The starting design is a helical minibinder of 87 residues, set against the beta-ketoacyl synthase N-terminal domain-containing protein from Kribbella.

Target sequence: MKTLAEGRWDGGEPPGVPGFVGSAFNPMVVAAAERCLNQVETEALTGIVLVGDGDRVSAEHVEQAVAEGKRIGPLYFFQSVPNSIAGWIAAKWELRGPVVCVTEGGLEEAALLLDDGDAERVLIVEVDADHAFARMVSGDPV

Starting binder: SLKELLKKIIKEATGDDSDDVEEIAKKAAKLYESGNRNLGNTLIMLYMYKKGIDPFFFIDPEQYKLIKKQLKRLLKKEGFDPEEFFN

Predicted starting complex, target first:
């Protein structure tokens, strides 16, 4: 497995992403991903591995609503789900590989996607409260 | 309950009041409660895609197959029977 490019978001308010409001999580994912993707040519069979606990701000609001028996709109739920922003990135950069969301082990998951042949490259995005780190990887030459 | 919340969300998003919504919400809640929230999220999103709701803006039939394949693999890795989650 070799790294083709990297992108990072380490502070400040990232540019907004249409349809994703209420926290910086989704905008940080896009900002890091864009910085990585702009360094490589588009490869359609690119998978996405999103690593982290997701949008904790939105998740806490969902958990609070469940505990209190309160209603949550579908839009707020969708933006709290990491699959949504991974899909937005896939659409914008025409990435047609598999999308996997995990809490840890991003490199291990990327290796499996490459070994299966389900992806030619994998965009790995690691996200926490204050920063995001994106990495484009490919399999080793045989 | 978590199942009832997920059921309401799916129902509002899809307009679907079928027994399928009850079953998806139950399965996703089971995954959430076992510490596998990401797997539960993926299951819900795949269901919504099949109902013509595209929260991802983009999934085509080939990408849907790839994502479903990986969900089955991850379910098995976590000790679940993938066939229990897909009929």
């Amino acid at each position: 497995m070799k790294t083709l490019a990297e992108g990072r978001w380490d502070g400040g308010e990232p540019p907004g992403v249409p349809g994703f409001v209420g926290s910086a999580f989704n905008p940080m994912v896009v900002a890091a991903a864009e910085r990585c993707l702009n360094q490589v040519e588009t490869e359609a069979l690119t998978g996405i591995v999103l690593v982290g606990d997701g949008d904790r701000v939105s998740a806490e609001h969902v958990e609070q609503a469940v505990a209190e028996g309160k209603r949550i709109g579908p839009l707020y739920f969708f933006q709290s789900v990491p699959n949504s922003i991974a899909g937005w990135i896939a659409a914008k950069w025409e990435l047609r590989g598999p999308v996997v969301c995990v809490t840890e082990g991003g490199l291990e998951e990327a290796a499996l996607l490459l070994d299966d042949g389900d992806a030619e490259r994998v965009l790995i995005v690691e996200v926490d409260a204050d920063h995001a780190f994106a990495r484009m990887v490919s399999g080793d030459p045989v | 309950s978590l199942k009832e919340l997920l059921k309401k969300i799916i129902k509002e998003a899809t307009g679907d009041d079928s027994d399928d919504v009850e079953e998806i919400a139950k399965k996703a809640a089971k995954l959430y409660e076992s510490g596998n929230r990401n797997l539960g999220n993926t299951l819900i999103m795949l269901y919504m895609y099949k109902k013509g709701i595209d929260p991802f803006f983009f999934i085509d039939p080939e990408q849907y197959k790839l994502i479903k394949k990986q969900l089955k693999r991850l379910l098995k890795k976590e000790g679940f029977d993938p066939e229990e989650f897909f009929n």

The binder's first and third helices cover a nonpolar target patch around Pro74, Phe77, Phe78 and Val81. The loop after the third helix reaches the target's Phe20 and Trp88, and the fourth helix lies along its Pro98 to Val100, forming salt bridges with Glu109 and Asp118. All structures and outcomes here come from computational prediction, and real binding may differ. Each variant is built on, and compared with, the best design so far, called the reference.

## Variant 1: N38L + R73H

The binder's Asn38 hydrogen-bonds to the backbone of target Cys101, and its Arg73 forms a salt bridge with Glu109. Predicted binding is greatly reduced. Leu38 packs against the target's Pro82, Val102 and Thr103, while His73 hydrogen-bonds to Glu109 and touches Leu112. These nonpolar contacts may not repay the loss of a backbone bond and an ion pair.

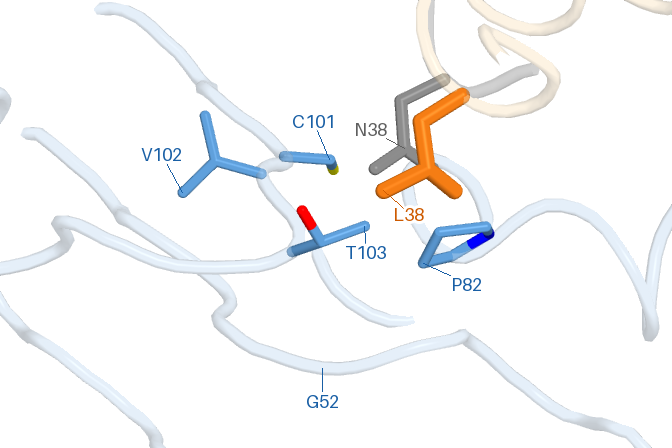
N38L beside Pro82, Cys101, Val102 and Thr103, with the old side chain gray, the new one orange and target residues blue. The close-ups each come from a single predicted structure, whose polar contacts are dashed; the description keeps to bonds found in a majority of the models.

## Variant 2: A13F + I44R

Binder Ala13 rests on the target's Pro74, and Ile44 grazes Phe77. The pair sharply reduces predicted binding, leaving no reliable placement for the binder. A ring may not fit where a methyl group sat, and arginine brings charge to a nonpolar patch; either could be responsible.

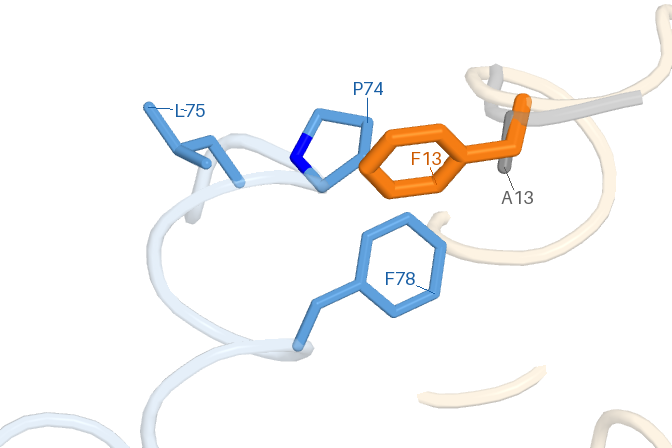
A13F laid onto the reference pose, near target Pro74, Leu75 and Phe78.

## Variant 3: F56Y + Q63G

Phe56 of the binder only brushes the target around Asn83 and Trp88, whereas Gln63 hydrogen-bonds to the backbone of target Leu95 and Gly97. Predicted binding is much reduced. Tyr56 packs against the target's Phe20 and Trp88, but Gly63 makes no lasting contact. Glycine removes the side-chain hydrogen bonds and may also loosen the fourth helix.

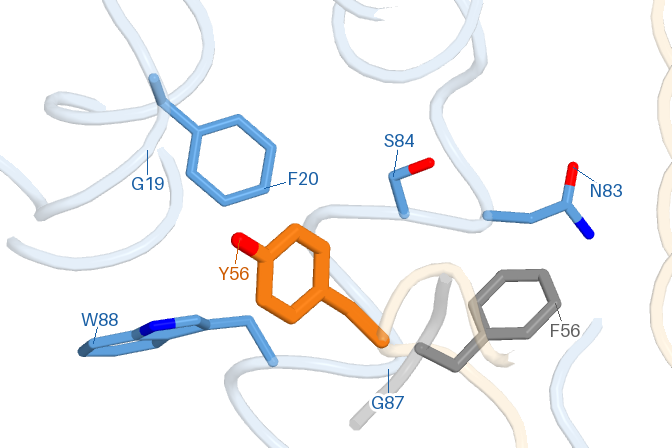
F56Y among target Phe20, Asn83, Ser84 and Trp88.

## Variant 4: E12W + K69R

The binder's Glu12 pairs with target Arg71 and touches Pro74; its Lys69 pairs with Asp118. With both replaced, predicted binding is essentially unchanged, and the reference stays. Trp12 keeps the Pro74 contact and Arg69 keeps the Asp118 salt bridge, suggesting that the bridge to Arg71 is dispensable.

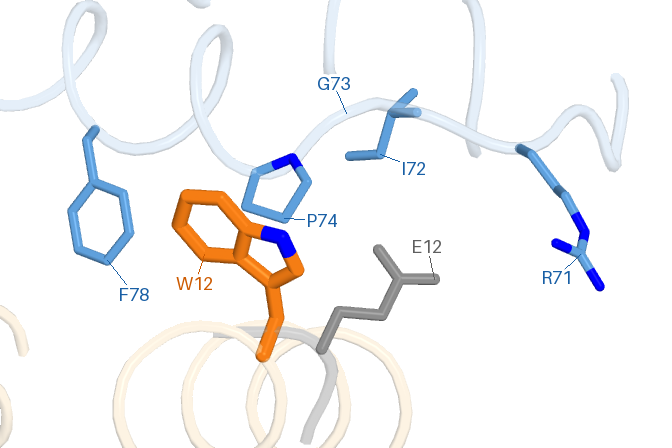
E12W near target Arg71, Ile72 and Pro74.

## Variant 5: L2A + I59Q

Neither Leu2 nor Ile59 of the binder touches the target consistently. Predicted binding is improved, and both mutations are carried forward. Ala2 still makes no steady contact, but Gln59 packs against the target's Ala91. The first helix also gains contacts with target Ile72, although the Arg71 salt bridge disappears. Glutamine may suit this loop position better, but the two mutations cannot be separated.

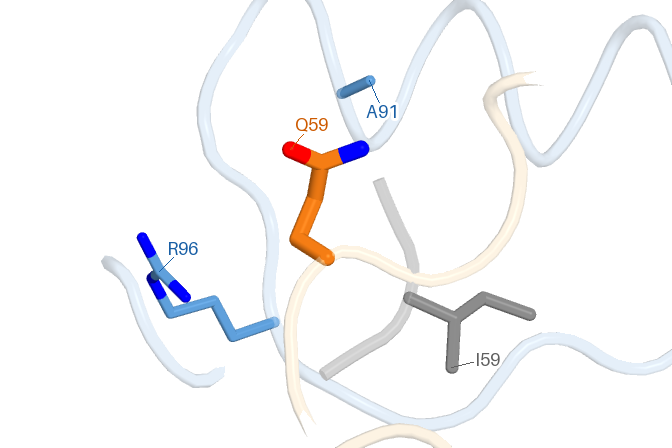
I59Q beside target Ala91 and Arg96.

## Variant 6: N41A + T42V

In the third helix, Asn41 lies against target Val81 and Thr42 hydrogen-bonds to target Asn83. The substitutions improve predicted binding, and this variant becomes the reference. Ala41 touches both Phe77 and Val81, and Val42 packs against Asn83. Nearby, binder Ile53 gains contact with Phe78 and Pro55 forms a backbone hydrogen bond to Ser84. Small nonpolar side chains probably seat better here because they need not shed bound water.

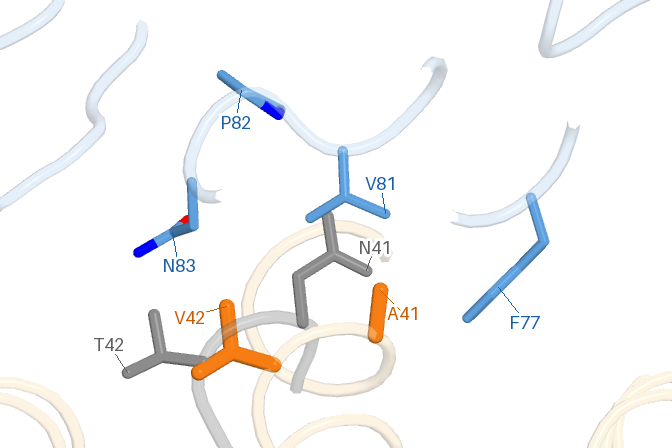
N41A and T42V facing target Phe77, Val81 and Asn83.

## Variant 7: I9Y + D60E

Binder Ile9 spans the target's Ile72 and Phe77, and Asp60 pairs with Arg96. The result is a large reduction in predicted binding. Glu60 preserves the salt bridge, but Tyr9 touches only Phe77, and the binder's Leu5, Leu6 and Lys8 each lose a contact. The bulky ring may push the first helix out of place.

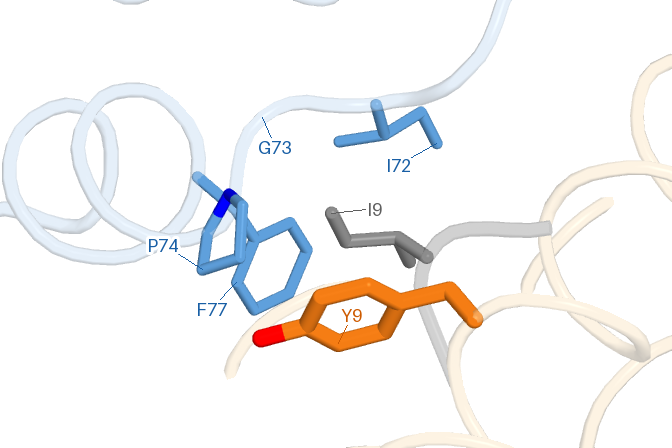
I9Y near target Ile72, Pro74 and Phe77.

## Variant 8: M45K + I53V

The binder's Met45 lies on target Phe77 and Val81, and its Ile53 on Phe78. Predicted binding is severely reduced, and no dependable pose emerges. Lysine puts a charge on this nonpolar surface, while the shorter valine may cover Phe78 less well.

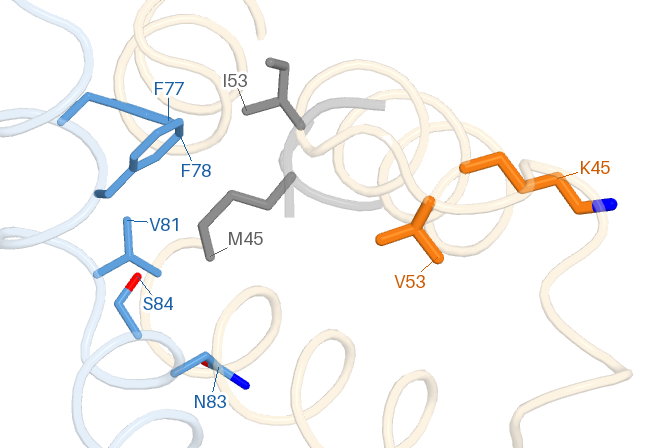
M45K and I53V laid onto the reference pose, by target Phe77, Phe78 and Val81.

## Variant 9: L5F + E23K

Leu5 of the binder contacts target Val62 and Val66; Glu23 has no regular partner on the target. Here predicted binding is reduced. Phe5 keeps both valines and adds Glu63, and Lys23 makes no steady contact. However, binder Leu6 loses Phe77 and Glu12 loses Pro74, so the larger ring may disturb the first helix's fit.

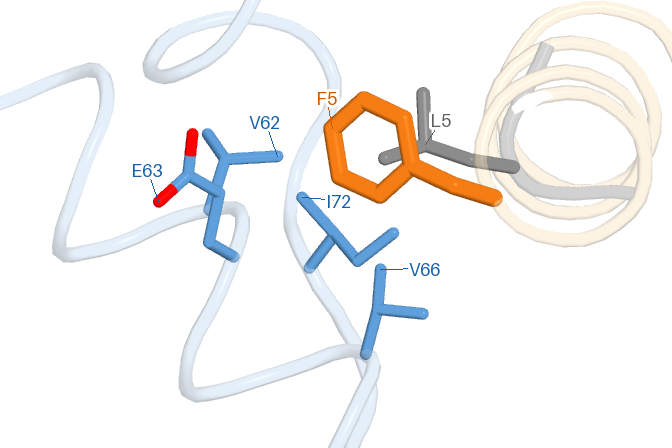
L5F against target Val62, Glu63 and Val66.

## Variant 10: M45K + F57G

Binder Met45 covers the target's Phe77 and Val81, while Phe57 fits against Phe20, Gly87 and Trp88. Replacing both greatly reduces predicted binding, and the binder's position becomes uncertain. Two separate hydrophobic contacts are probably compromised at once.

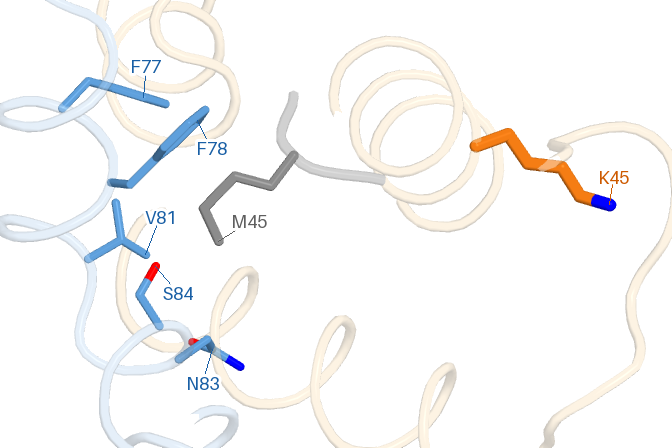
M45K laid onto the reference pose, near target Phe77, Phe78 and Val81.

## Variant 11: M45K + F56L

The same methionine is mutated along with binder Phe56, which now rests on target Asn83. Predicted binding is strongly reduced, with no convincing complex. Leucine keeps position 56 nonpolar, making the lysine the likelier cause.

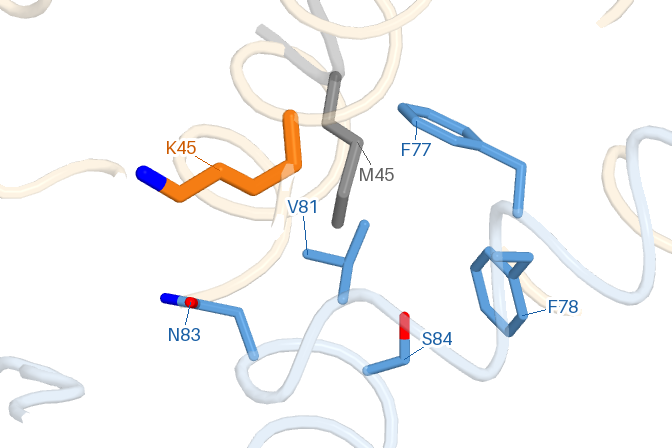
M45K by target Phe77, Val81 and Asn83.

## Variant 12: L5F + M45K

These mutations replace the binder's leucine on target Val62 and Val66 and its methionine on Phe77 and Val81. A steep reduction in predicted binding follows, and the pose cannot be trusted. L5F was less damaging in Variant 9, which again implicates Lys45.

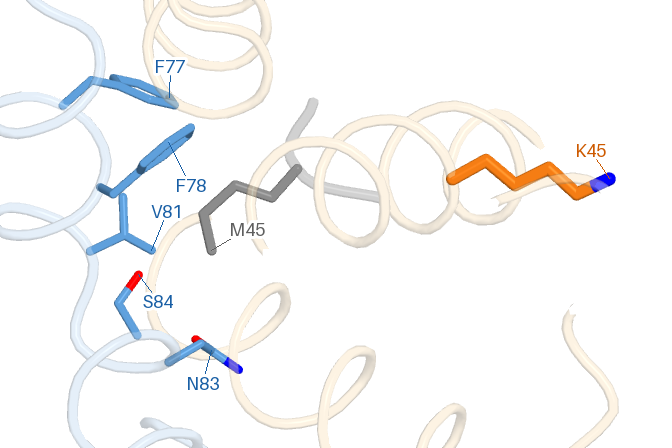
M45K laid onto the reference pose, facing target Phe77 and Val81.

## Variant 13: L5F + F57G

Binder Leu5 sits on the target's Val62 and Val66, and Phe57 on its Phe20, Gly87 and Trp88. Predicted binding is far reduced. Phe5 retains both valines, but Gly57 merely grazes Ala91. The binder's Pro55 loses its hydrogen bond to Ser84, and Gln59 loses those it makes in the reference to the Ala90 and Leu95 backbone. The Phe57 ring probably holds the whole loop in position.

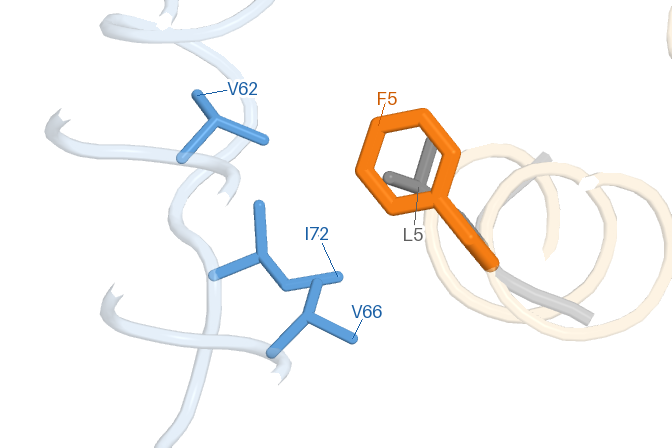
L5F near target Val62, Val66 and Ile72.

## Variant 14: D20E + M45K

The binder's Asp20 has no stable target contact, while Met45 meets target Phe77 and Val81. Predicted binding is again greatly reduced. Lys45 reaches the same two residues, but the binder adopts a different pose. Since Glu20 is a conservative change that also stays off the target, this is the clearest indication that the patch resists a charge at position 45.

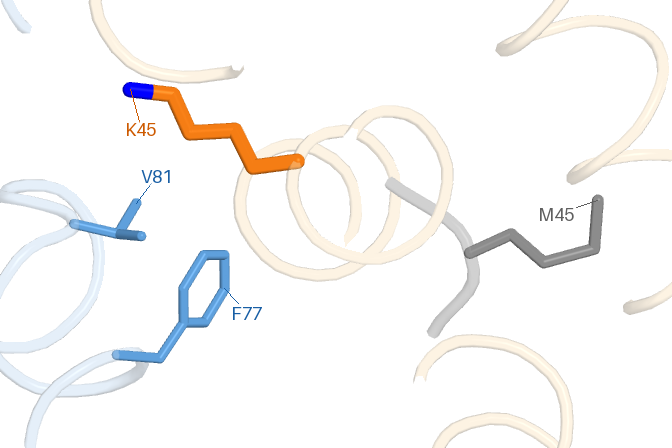
M45K with the old binder laid onto the new pose, at target Phe77 and Val81.

## Variant 15: A13T + M45K

Binder Ala13 touches target Pro74, close to the Phe77 and Val81 surface under Met45. The combination heavily reduces predicted binding and yields no settled pose. Every variant containing Lys45 has fared similarly, so little can be concluded about threonine.

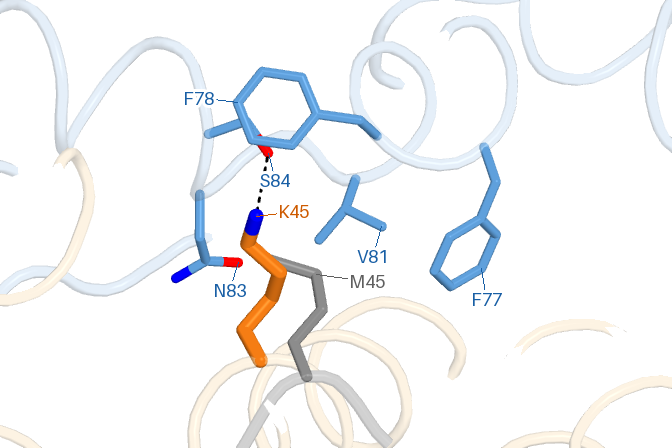
M45K beside target Phe77, Phe78 and Val81.

## Variant 16: F57G + Y64A

The binder's Phe57 contacts target Phe20, Gly87 and Trp88, whereas Tyr64 does not regularly reach the target. Predicted binding is reduced by a wide margin. Gly57 only skims Gly87, and Ala64 makes no steady contact. Binder Phe56 gains Phe78 and Ser84, but Ile44, Ile53 and Pro55 lose interactions. As in Variant 13, removing the ring appears to unseat the loop.

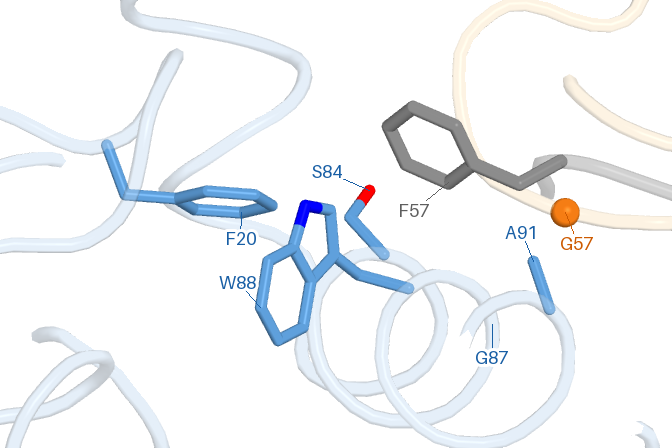
F57G near target Phe20, Gly87 and Trp88.

## Variant 17: Y32H + R73Y

Binder Tyr32 lightly touches target Phe77, and Arg73 pairs with Glu109. These mutations leave predicted binding much reduced. Neither new side chain holds a target contact, and the binder shifts, its Leu5 leaving Val62 and Val66. Both replacements of Arg73 accompany large losses, suggesting that its charge matters, though neither is tested alone.

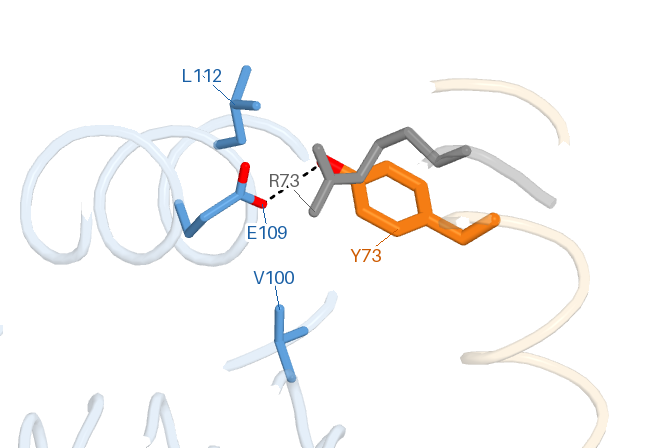
R73Y near target Val100, Glu109 and Leu112.

## What the target wants

The best design is Variant 6, carrying L2A + N41A + T42V + I59Q. Its modelled interface is confident, and its predicted binding is greatly improved over the start.

Final binder: SAKELLKKIIKEATGDDSDDVEEIAKKAAKLYESGNRNLGAVLIMLYMYKKGIDPFFFQDPEQYKLIKKQLKRLLKKEGFDPEEFFN

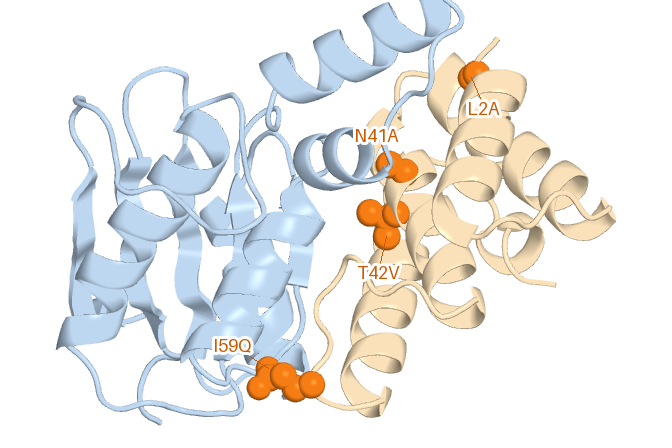
The final complex, with the target pale blue, the binder pale orange and the mutated side chains as orange spheres.

The predictions favor nonpolar side chains over the target's Phe77, Phe78 and Val81: methionine at binder position 45, supported by Ile44, Met48 and Ile53, with the compact Ala41 and Val42 alongside. In the first helix they favor the modest aliphatic Leu5, Ile9 and Ala13, while position 12 is more permissive.

The binder's loop does best with an aromatic ring at 57, against target Phe20 and Trp88, and glutamine at 59, within hydrogen-bonding reach of the target backbone. The favored design also keeps Gln63 and complementary charges: Asp60 for the target's Arg96, Lys69 for Asp116 and Asp118, and Arg73 and Lys77 for Glu109.

The predictions argue most consistently against lysine at binder position 45 and glycine at 57. More tentatively, since mutations come in pairs, they disfavor bulky rings at 5, 9 and 13, glycine at 63 and loss of the positive charge at 73.